User: The target is a KilA-N DNA-binding domain-containing protein from the FCB group: MAKVKNSIKLVLPDEAVISRIYLIRGKKVMLDRDLAEMYGVETRVLNQAVQRNIDRFPKDFIFQLSIKEFENWKSQTVISNSVKMGLRKRPFAFTEQGVSMLSGVLNSAIAVQVHIQIIRIFTKMRDVVDQ
The starting design is an antibody Fv: VH: DVQLQESGPSLVKPSQTLSLTCSVTGDSVSNDFWSWIRKFPGNRLEYMGYVFDDELLFYNPSLKSRISITRDTSKNQYYLDLNSVTTEDTATYYCANVRGEYWGQGTLVTVSA VL: DIVLTQSPATLSVTPGNSVSLSCRASQSIGDRLHWYQQKSHESPRLLIKFANTLESGIPSRFSGSGSGTDFTLSINSVETEDFGMYFCQQAKQQLRTFGGGTKLEIK

The two are predicted to dock like this:
């Protein structure tokens, strides 16, 4: 099966991943749609996996953007195609710990590689701030 | 602190719809998955289902045609509707978050003619 | 449905002694087993999550063990406030199920 070749093409450069890390409620987070893209799944599929495993996601791992947070996020990204992007629902946001748990519940080779990349980026960001 | 409070009728006639409200304080109802659980006479607990929104929800298959769990973020409440009740639906009904960290005090609902 | 069988149904103990309560699942649930306490006229209270993780605010005399199908809740040196019902709950499936409970009562 040739699925591995297509999965490698979905891995983003570090700069693109960093641009998908937001500061919301004083926490570095990534949104469900960006994580879904990086894992090569539909956002709906990712969120259903979270639902099936919701006991593993305490509130400091995951939260849904409030209406105000969602509007701020949309204005920050300067989305000319916001209607075309189908932004009907407020995204889930995942903290570093939430992303780590998400990798475990998805349980795929792609998820492991994406998770390793994301955690290394979070570590780099933490080291810069601490210095 | 998060607190949950059930409200609704204590007596419902057979074939009617049982409607209960859970009022959430100390957190937004949009920030968690919210459950209904009932305890029958004889101490048997039954998980009825949970809601986050109209896509992320779950109903016990034994109740699937009769149950609806919904939320109202403007009132910070979520609801149980159980259609076509019988005396076998007599139980203490609890609201709780899905991880079981917060529970309401429970409300006894009796289904009787 | 995953059936949880709790034993014994009733356990009589003198305060100060230690006890163990059993929960057995009809199929493997890994570590997806939670323990609740329910005293008369109160709502359930989460004690142990994921078989062995003590919930915040629960006294350290409570502990949990087991995985797969066989699980144990242990209470070291039972106190008078510990009497009541104990339920296990599995969360392996979206349809969570509960055991029938063990009543812990004074001997």
């Amino acid at each position: 099966m040739a699925k591995v070749k297509n999965s490698i093409k979905l891995v983003l450069p570090d700069e693109a991943v960093i641009s998908r890390i937001y500061l919301i409620r004083g926490k570095k987070v990534m949104l469900d749609r960006d994580l879904a893209e990086m894992y090569g799944v539909e956002t709906r599929v990712l969120n259903q996996a979270v639902q099936r495993n919701i006991d593993r996601f305490p509130k400091d791992f995951i939260f849904q953007l409030s209406i105000k947070e969602f509007e701020n996020w949309k204005s920050q990204t300067v989305i000319s195609n916001s209607v075309k992007m189908g932004l009907r629902k407020r995204p889930f946001a995942f903290t570093e710990q939430g992303v780590s748990m998400l990798s475990g519940v998805l349980n795929s080779a792609i998820a492991v590689q994406v998770h390793i990349q994301i955690i290394r980026i979070f570590t780099k960001m933490r080291d810069v701030v601490d210095q | 602190d998060v607190q949950l409070q059930e409200s609704g009728p204590s007596l419902v006639k057979p074939s009617q719809t049982l409607s209960l409200t859970c009022s959430v304080t100390g957190d937004s109802v949009s920030n968690d998955f919210w459950s209904w659980i009932r305890k029958f006479p004889g101490n048997r607990l039954e998980y009825m289902g949970y809601v986050f929104d109209d896509e992320l929800l779950f109903y016990n298959p034994s109740l699937k045609s009769r149950i609806s769990i919904t939320r109202d973020t403007s009132k910070n409440q979520y609801y149980l509707d159980l259609n076509s009740v019988t005396t076998e639906d007599t139980a203490t009904y609890y609201c709780a978050n899905v991880r079981g960290e917060y529970w309401g005090q429970g409300t006894l609902v009796t289904v009787s003619a | 449905d995953i059936v949880l069988t709790q034993s014994p149904a009733t356990l009589s103990v003198t305060p100060g002694n230690s006890v163990s309560l059993s929960c057995r699942a009809s199929q493997s649930i890994g570590d997806r087993l939670h323990w609740y306490q329910q005293k008369s006229h109160e709502s359930p209270r989460l004690l142990i999550k994921f078989a062995n993780t003590l919930e915040s605010g629960i006294p350290s005399r409570f502990s949990g063990s087991g995985s797969g199908t066989d699980f144990t809740l242990s209470i070291n040196s039972v106190e008078t406030e510990d009497f009541g019902m104990y339920f296990c709950q599995q969360a392996k499936q979206q349809l969570r199920t509960f055991g029938g409970g063990t009543k812990l009562e004074i001997k």
How does it sit?

Reply: Every structure and binding outcome here is computed, not measured. Numbering runs sequentially along each chain; H: and L: mark the antibody's heavy and light chains, and target residues have no prefix.

H:F33, H:F52, H:L56 and H:V98 cover a patch around Q51, I54 and F92. Nearby, H:D27 pairs with K59, H:D53 and H:E55 with K89, L:D31 with R56, and L:R96 with D55. H:R99 hydrogen-bonds to the F57 backbone.

User: In what direction, if any, would H:E55Y+H:R99N move binding?

Reply: Sharply downward, as predicted. H:E55 loses the charge that pairs with K89, and H:R99 the long side chain lying against D55 and P58. The design has no reliable placement, and neither mutation can be singled out.

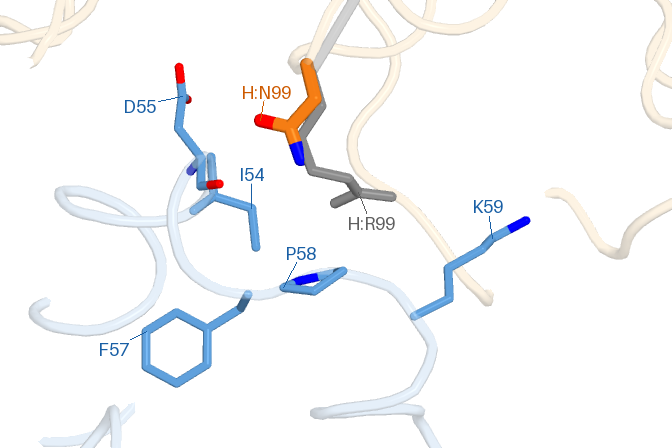
H:R99N overlaid on the earlier pose near D55, F57 and P58, with the old side chain gray, the new orange and target residues blue. Here and below, any dashes link polar atoms that lie close in one sampled model; some don't hold up in repeat predictions, and the text doesn't count them.

User: Label H:F52R as gain, loss or neutral for binding.

Reply: A large predicted loss, with no dependable pose. The ring rests on Q64 and F92, a spot that probably suits a flexible, charged arginine poorly.

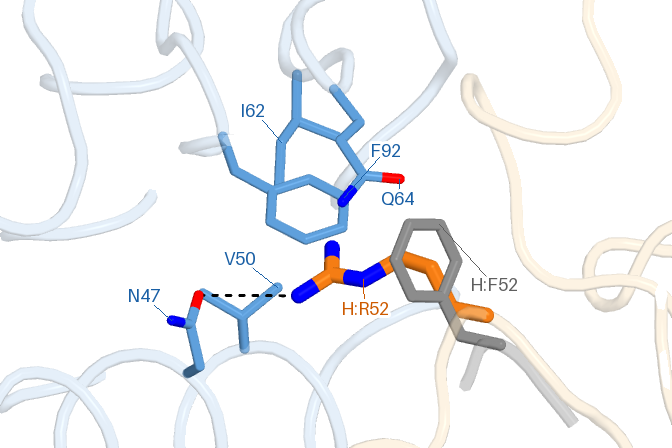
H:F52R beside I62, Q64 and F92.

User: Does H:F33V+H:V98I strengthen or weaken the complex?

Reply: It weakens the modelled complex greatly. Both original residues touch I54, and H:F33 also covers Q51 and F92. Shrinking one while enlarging the other may spoil that fit, though the new arrangement is uncertain.

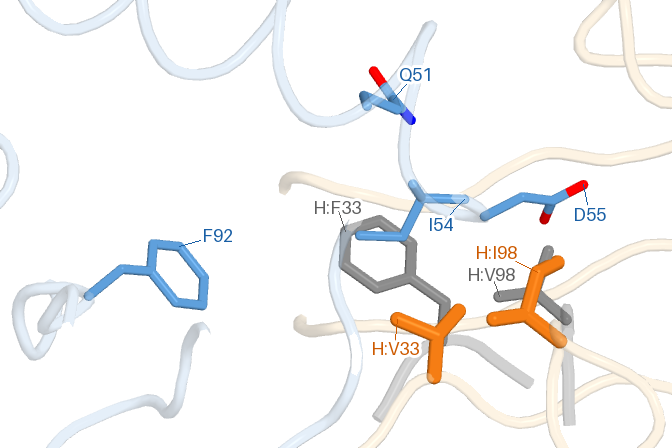
H:F33V+H:V98I around Q51, I54 and F92.

User: Which way would H:N31D move binding?

Reply: Predicted binding stays about level. The asparagine only grazes R25, K59 and Q64, while aspartate forms a salt bridge with R25, to no evident benefit. The starting design stays.

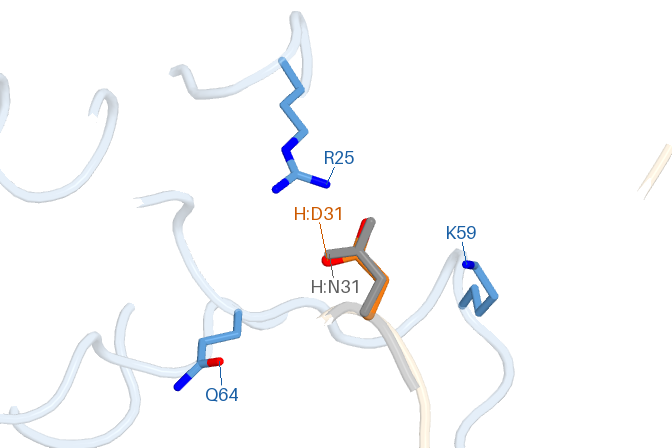
H:N31D near R25, K59 and Q64.

User: Is H:L57N+H:R99F a gain, a loss or neutral?

Reply: A large computed loss, without a trustworthy pose. H:L57 bonds to Q51 through backbone, which asparagine could in principle preserve, whereas a phenyl ring cannot replace the H:R99 hydrogen bond to F57. Either mutation could still contribute.

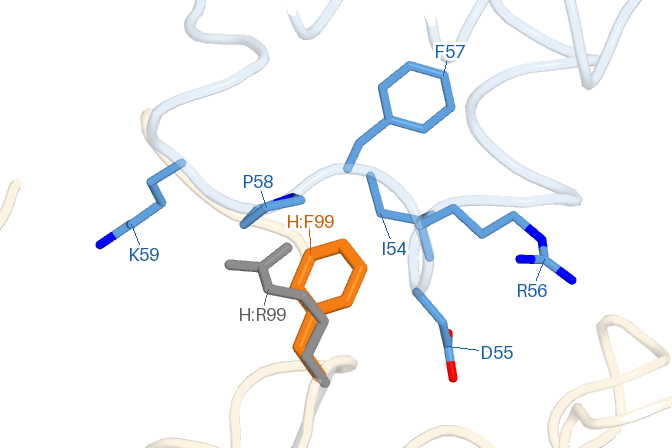
H:R99F overlaid on the earlier pose near D55, F57 and P58.

User: Does H:S30E+L:N52S strengthen or weaken the complex?

Reply: It is predicted to strengthen it, giving the best design so far, and both mutations carry forward. H:S30 hardly reaches Q64 and R90, but the longer, acidic glutamate forms a salt bridge with R90. Meanwhile H:F33 leaves F92. L:52 has no lasting target contact either way, so the bridge is a plausible cause, though not isolated here.

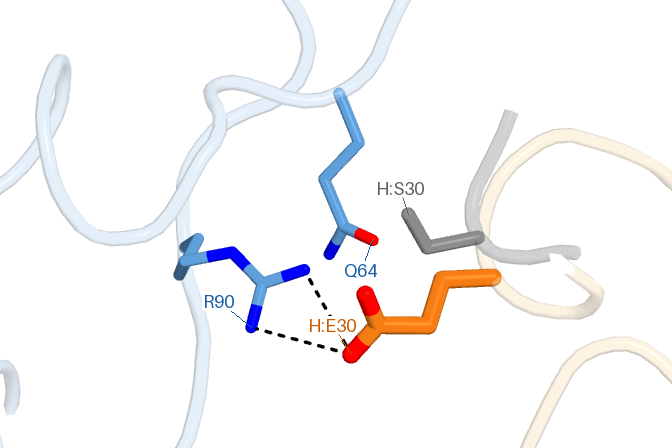
H:S30E beside Q64 and R90.

User: In what direction would H:D54N+L:F50S move binding?

Reply: Essentially none is expected, and the pair is not kept. The H:D54 bridge to K89 goes, as does L:F50 packing against D55 and R56. New contacts, from H:N31 to K59 and L:A91 to D55, may compensate.

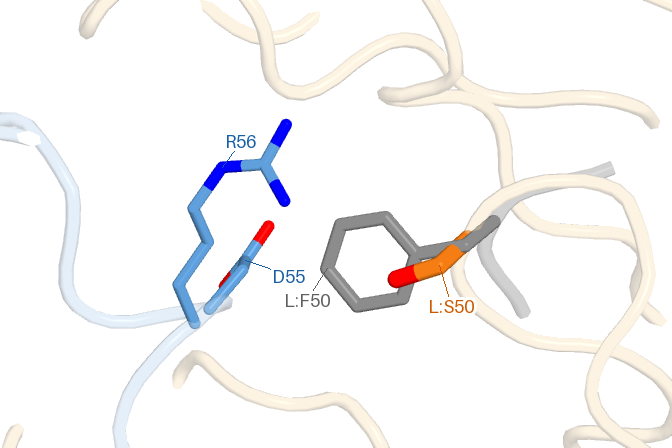
L:F50S next to D55 and R56.

User: How would you label H:E30Y?

Reply: A large predicted loss. Tyrosine settles against S66 and gives up the R90 salt bridge. H:F33 regains F92 without rescuing the design, which suggests that the charge at H:30 matters.

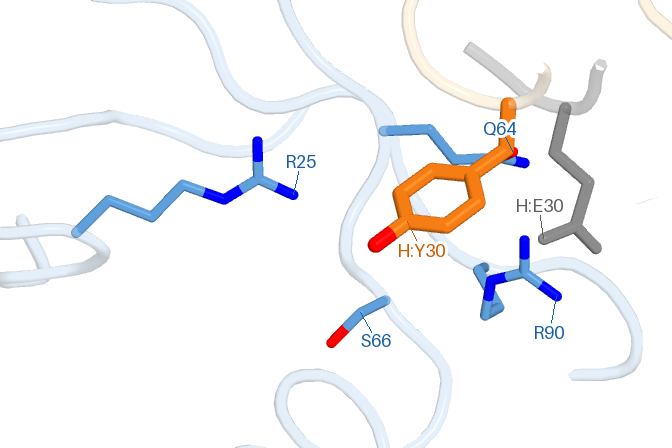
H:E30Y among Q64, S66 and R90.

User: Is the complex stronger or weaker with H:N31D+H:F33W?

Reply: Stronger in the prediction, and this becomes the best design so far. H:D31 turns a glancing contact with K59 into a backbone hydrogen bond. Tryptophan, with its larger ring and NH donor, keeps Q51 and I54, reaches F92 and hydrogen-bonds to Q51, while H:Y50 loses its own bond there. The two mutations' shares remain unresolved.

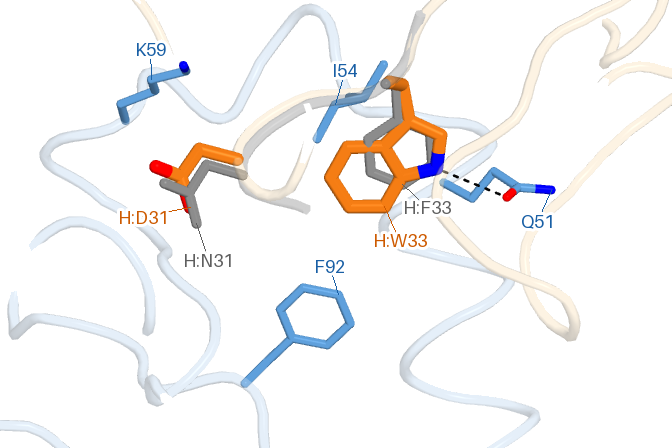
H:N31D+H:F33W with Q51, I54, K59 and F92.

User: Where would H:F52N take binding?

Reply: Far downward, by prediction. The small, polar asparagine only brushes Q64 and F92, apparently too little to replace the ring. The salt bridge from H:D32 to K59 also disappears.

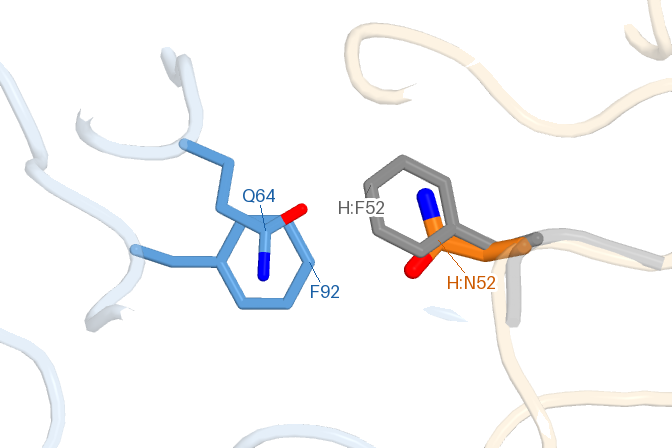
H:F52N facing Q64 and F92.

User: Gain, loss or neutral for H:D53E?

Reply: A computed loss. The charge is unchanged, yet glutamate merely skims Q64 and K89 where aspartate bridges to K89, and L:Q94 loses its hydrogen bond to Q51. The extra carbon probably misplaces the acid.

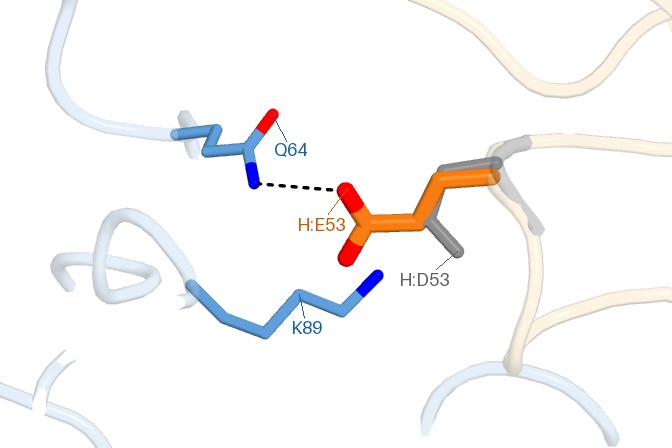
H:D53E near Q64 and K89.

User: Does H:E30G+H:L56I strengthen or weaken the complex?

Reply: It weakens the modelled complex. Glycine abandons R90, and isoleucine, branching nearer the backbone, keeps Q51 and F92 but misses N47 and Q48. Neighbouring polar links to K59 and Q51 also go, so the cost may be shared.

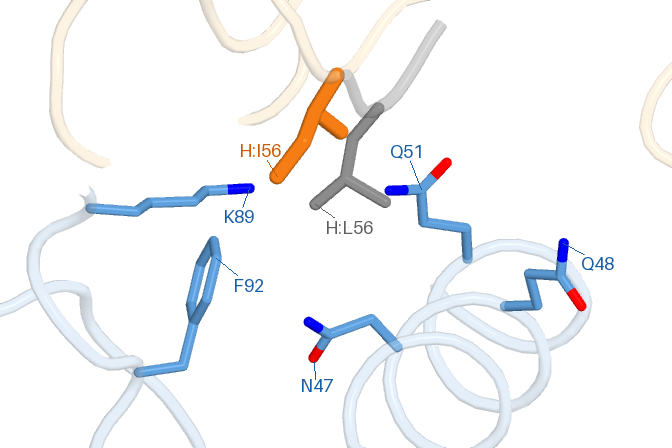
H:L56I among N47, Q48, Q51 and F92.

User: Which way, if any, would H:R99D shift binding?

Reply: Steeply downward in the prediction. Arginine now lies against I54 and hydrogen-bonds to the I54 and F57 backbones. Aspartate's short side chain cannot donate such bonds and may repel D55, although no reliable pose confirms this.

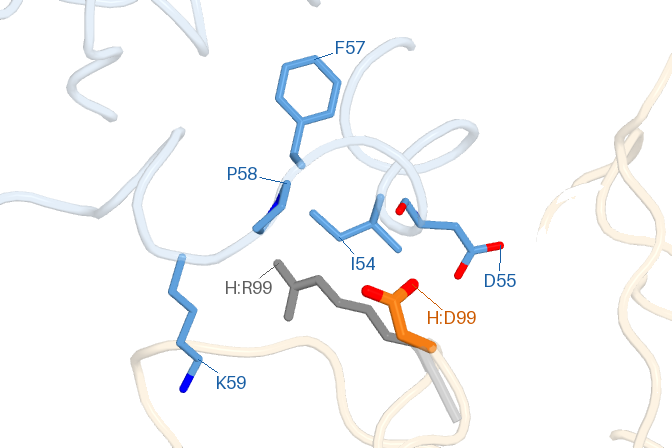
H:R99D overlaid on the earlier pose near I54, D55 and F57.

User: Label H:D27N+H:D31G as gain, loss or neutral.

Reply: About neutral, as computed, and it is not carried forward. K59 loses its salt bridge with H:D27 and its backbone hydrogen bond with H:D31, and the replacements scarcely meet the target. The contacts don't explain why this costs so little.

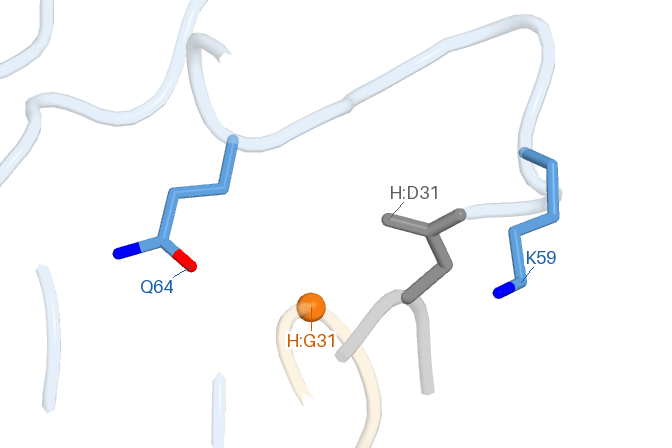
H:D31G near K59 and Q64.

User: Does L:R32N strengthen or weaken the complex?

Reply: It is expected to strengthen it, and it joins the best design so far. Arginine hydrogen-bonds to N53 but puts a positive charge beside R56. Neutral asparagine bonds to R56 instead, probably replacing repulsion with a favorable contact.

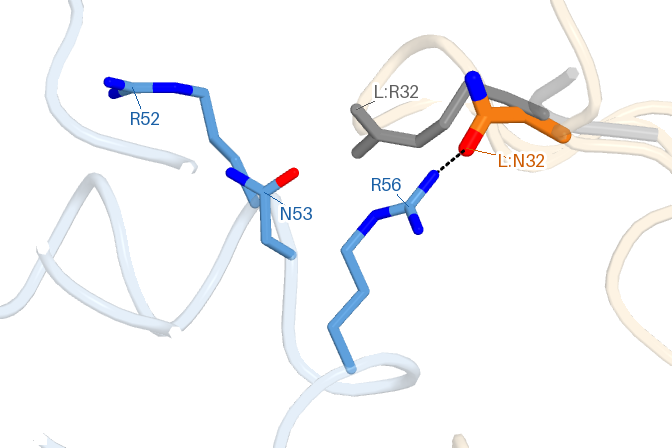
L:R32N beside R52, N53 and R56.

User: In what direction would H:D31R+H:W33Q move binding?

Reply: Predicted binding falls a long way. H:R31 exchanges the K59 bond for a position near the like-charged R25. H:Q33 retains only I54 from tryptophan's contacts, and Q51 also loses its bonds to H:L57 and L:Q94. Repulsion and lost packing may both contribute.

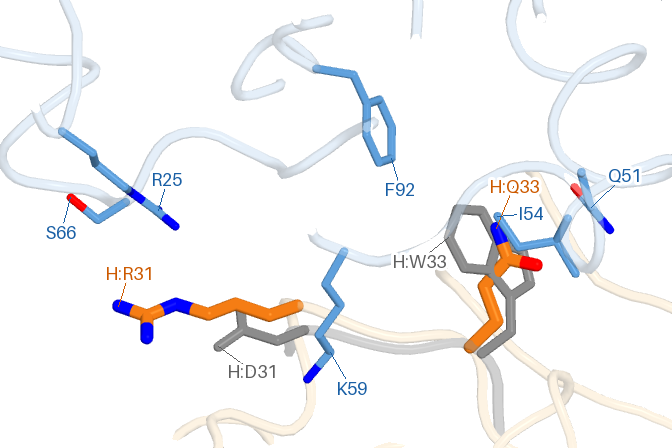
H:D31R+H:W33Q with R25, Q51, I54, K59 and F92.

User: What label fits H:F52L?

Reply: A predicted loss. Leucine is still hydrophobic, but it meets Q51 instead of Q64 and F92. H:D32 lets go of K59, and H:W33 loses its hydrogen bond to Q51. The flat aromatic shape seems to matter here.

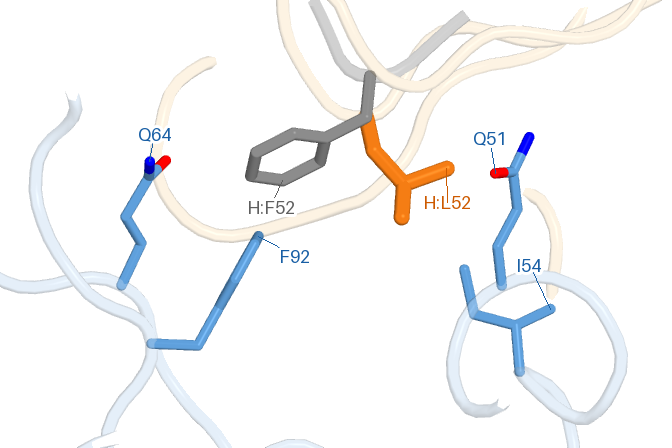
H:F52L among Q51, Q64 and F92.

User: Which design is best overall?

Reply: The one carrying H:S30E+H:N31D+H:F33W+L:R32N+L:N52S, which has a confidently modelled interface and is predicted to bind far better than the start.

Its sequence: VH: DVQLQESGPSLVKPSQTLSLTCSVTGDSVEDDWWSWIRKFPGNRLEYMGYVFDDELLFYNPSLKSRISITRDTSKNQYYLDLNSVTTEDTATYYCANVRGEYWGQGTLVTVSA VL: DIVLTQSPATLSVTPGNSVSLSCRASQSIGDNLHWYQQKSHESPRLLIKFASTLESGIPSRFSGSGSGTDFTLSINSVETEDFGMYFCQQAKQQLRTFGGGTKLEIK

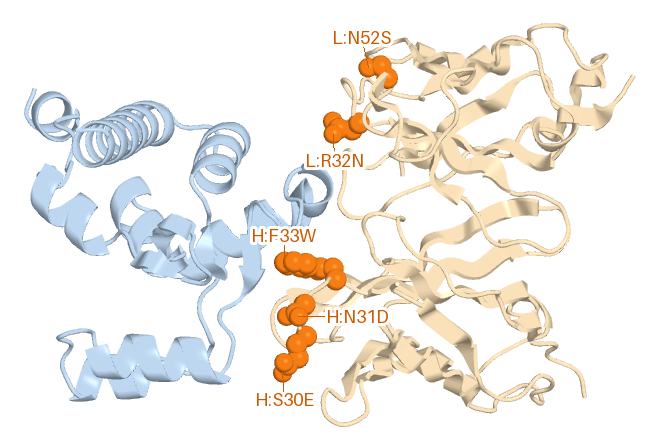
The whole final complex, with the target pale blue, the binder pale orange and side chains that differ from the start as orange spheres.

User: What does this target want from a binder?

Reply: The predictions favor an aromatic core, with tryptophan at H:33 over Q51, I54 and F92, and phenylalanine at H:52 against Q64 and F92. H:L56 and H:V98 flank it, though their individual roles are untested. Arginine is preferred at H:99, where it reaches the target's backbone.

Around the core, they favor acids of suitable length, glutamate at H:30 for R90 and aspartate at H:53 for K89, plus a neutral hydrogen-bonding residue at L:32 beside R56. H:27, H:31, H:54 and L:50 look more forgiving in the combinations tried. The predictions argue against shrinking the core aromatics, replacing H:R99, removing the acid facing R90, or placing positive charge near R56 and possibly R25.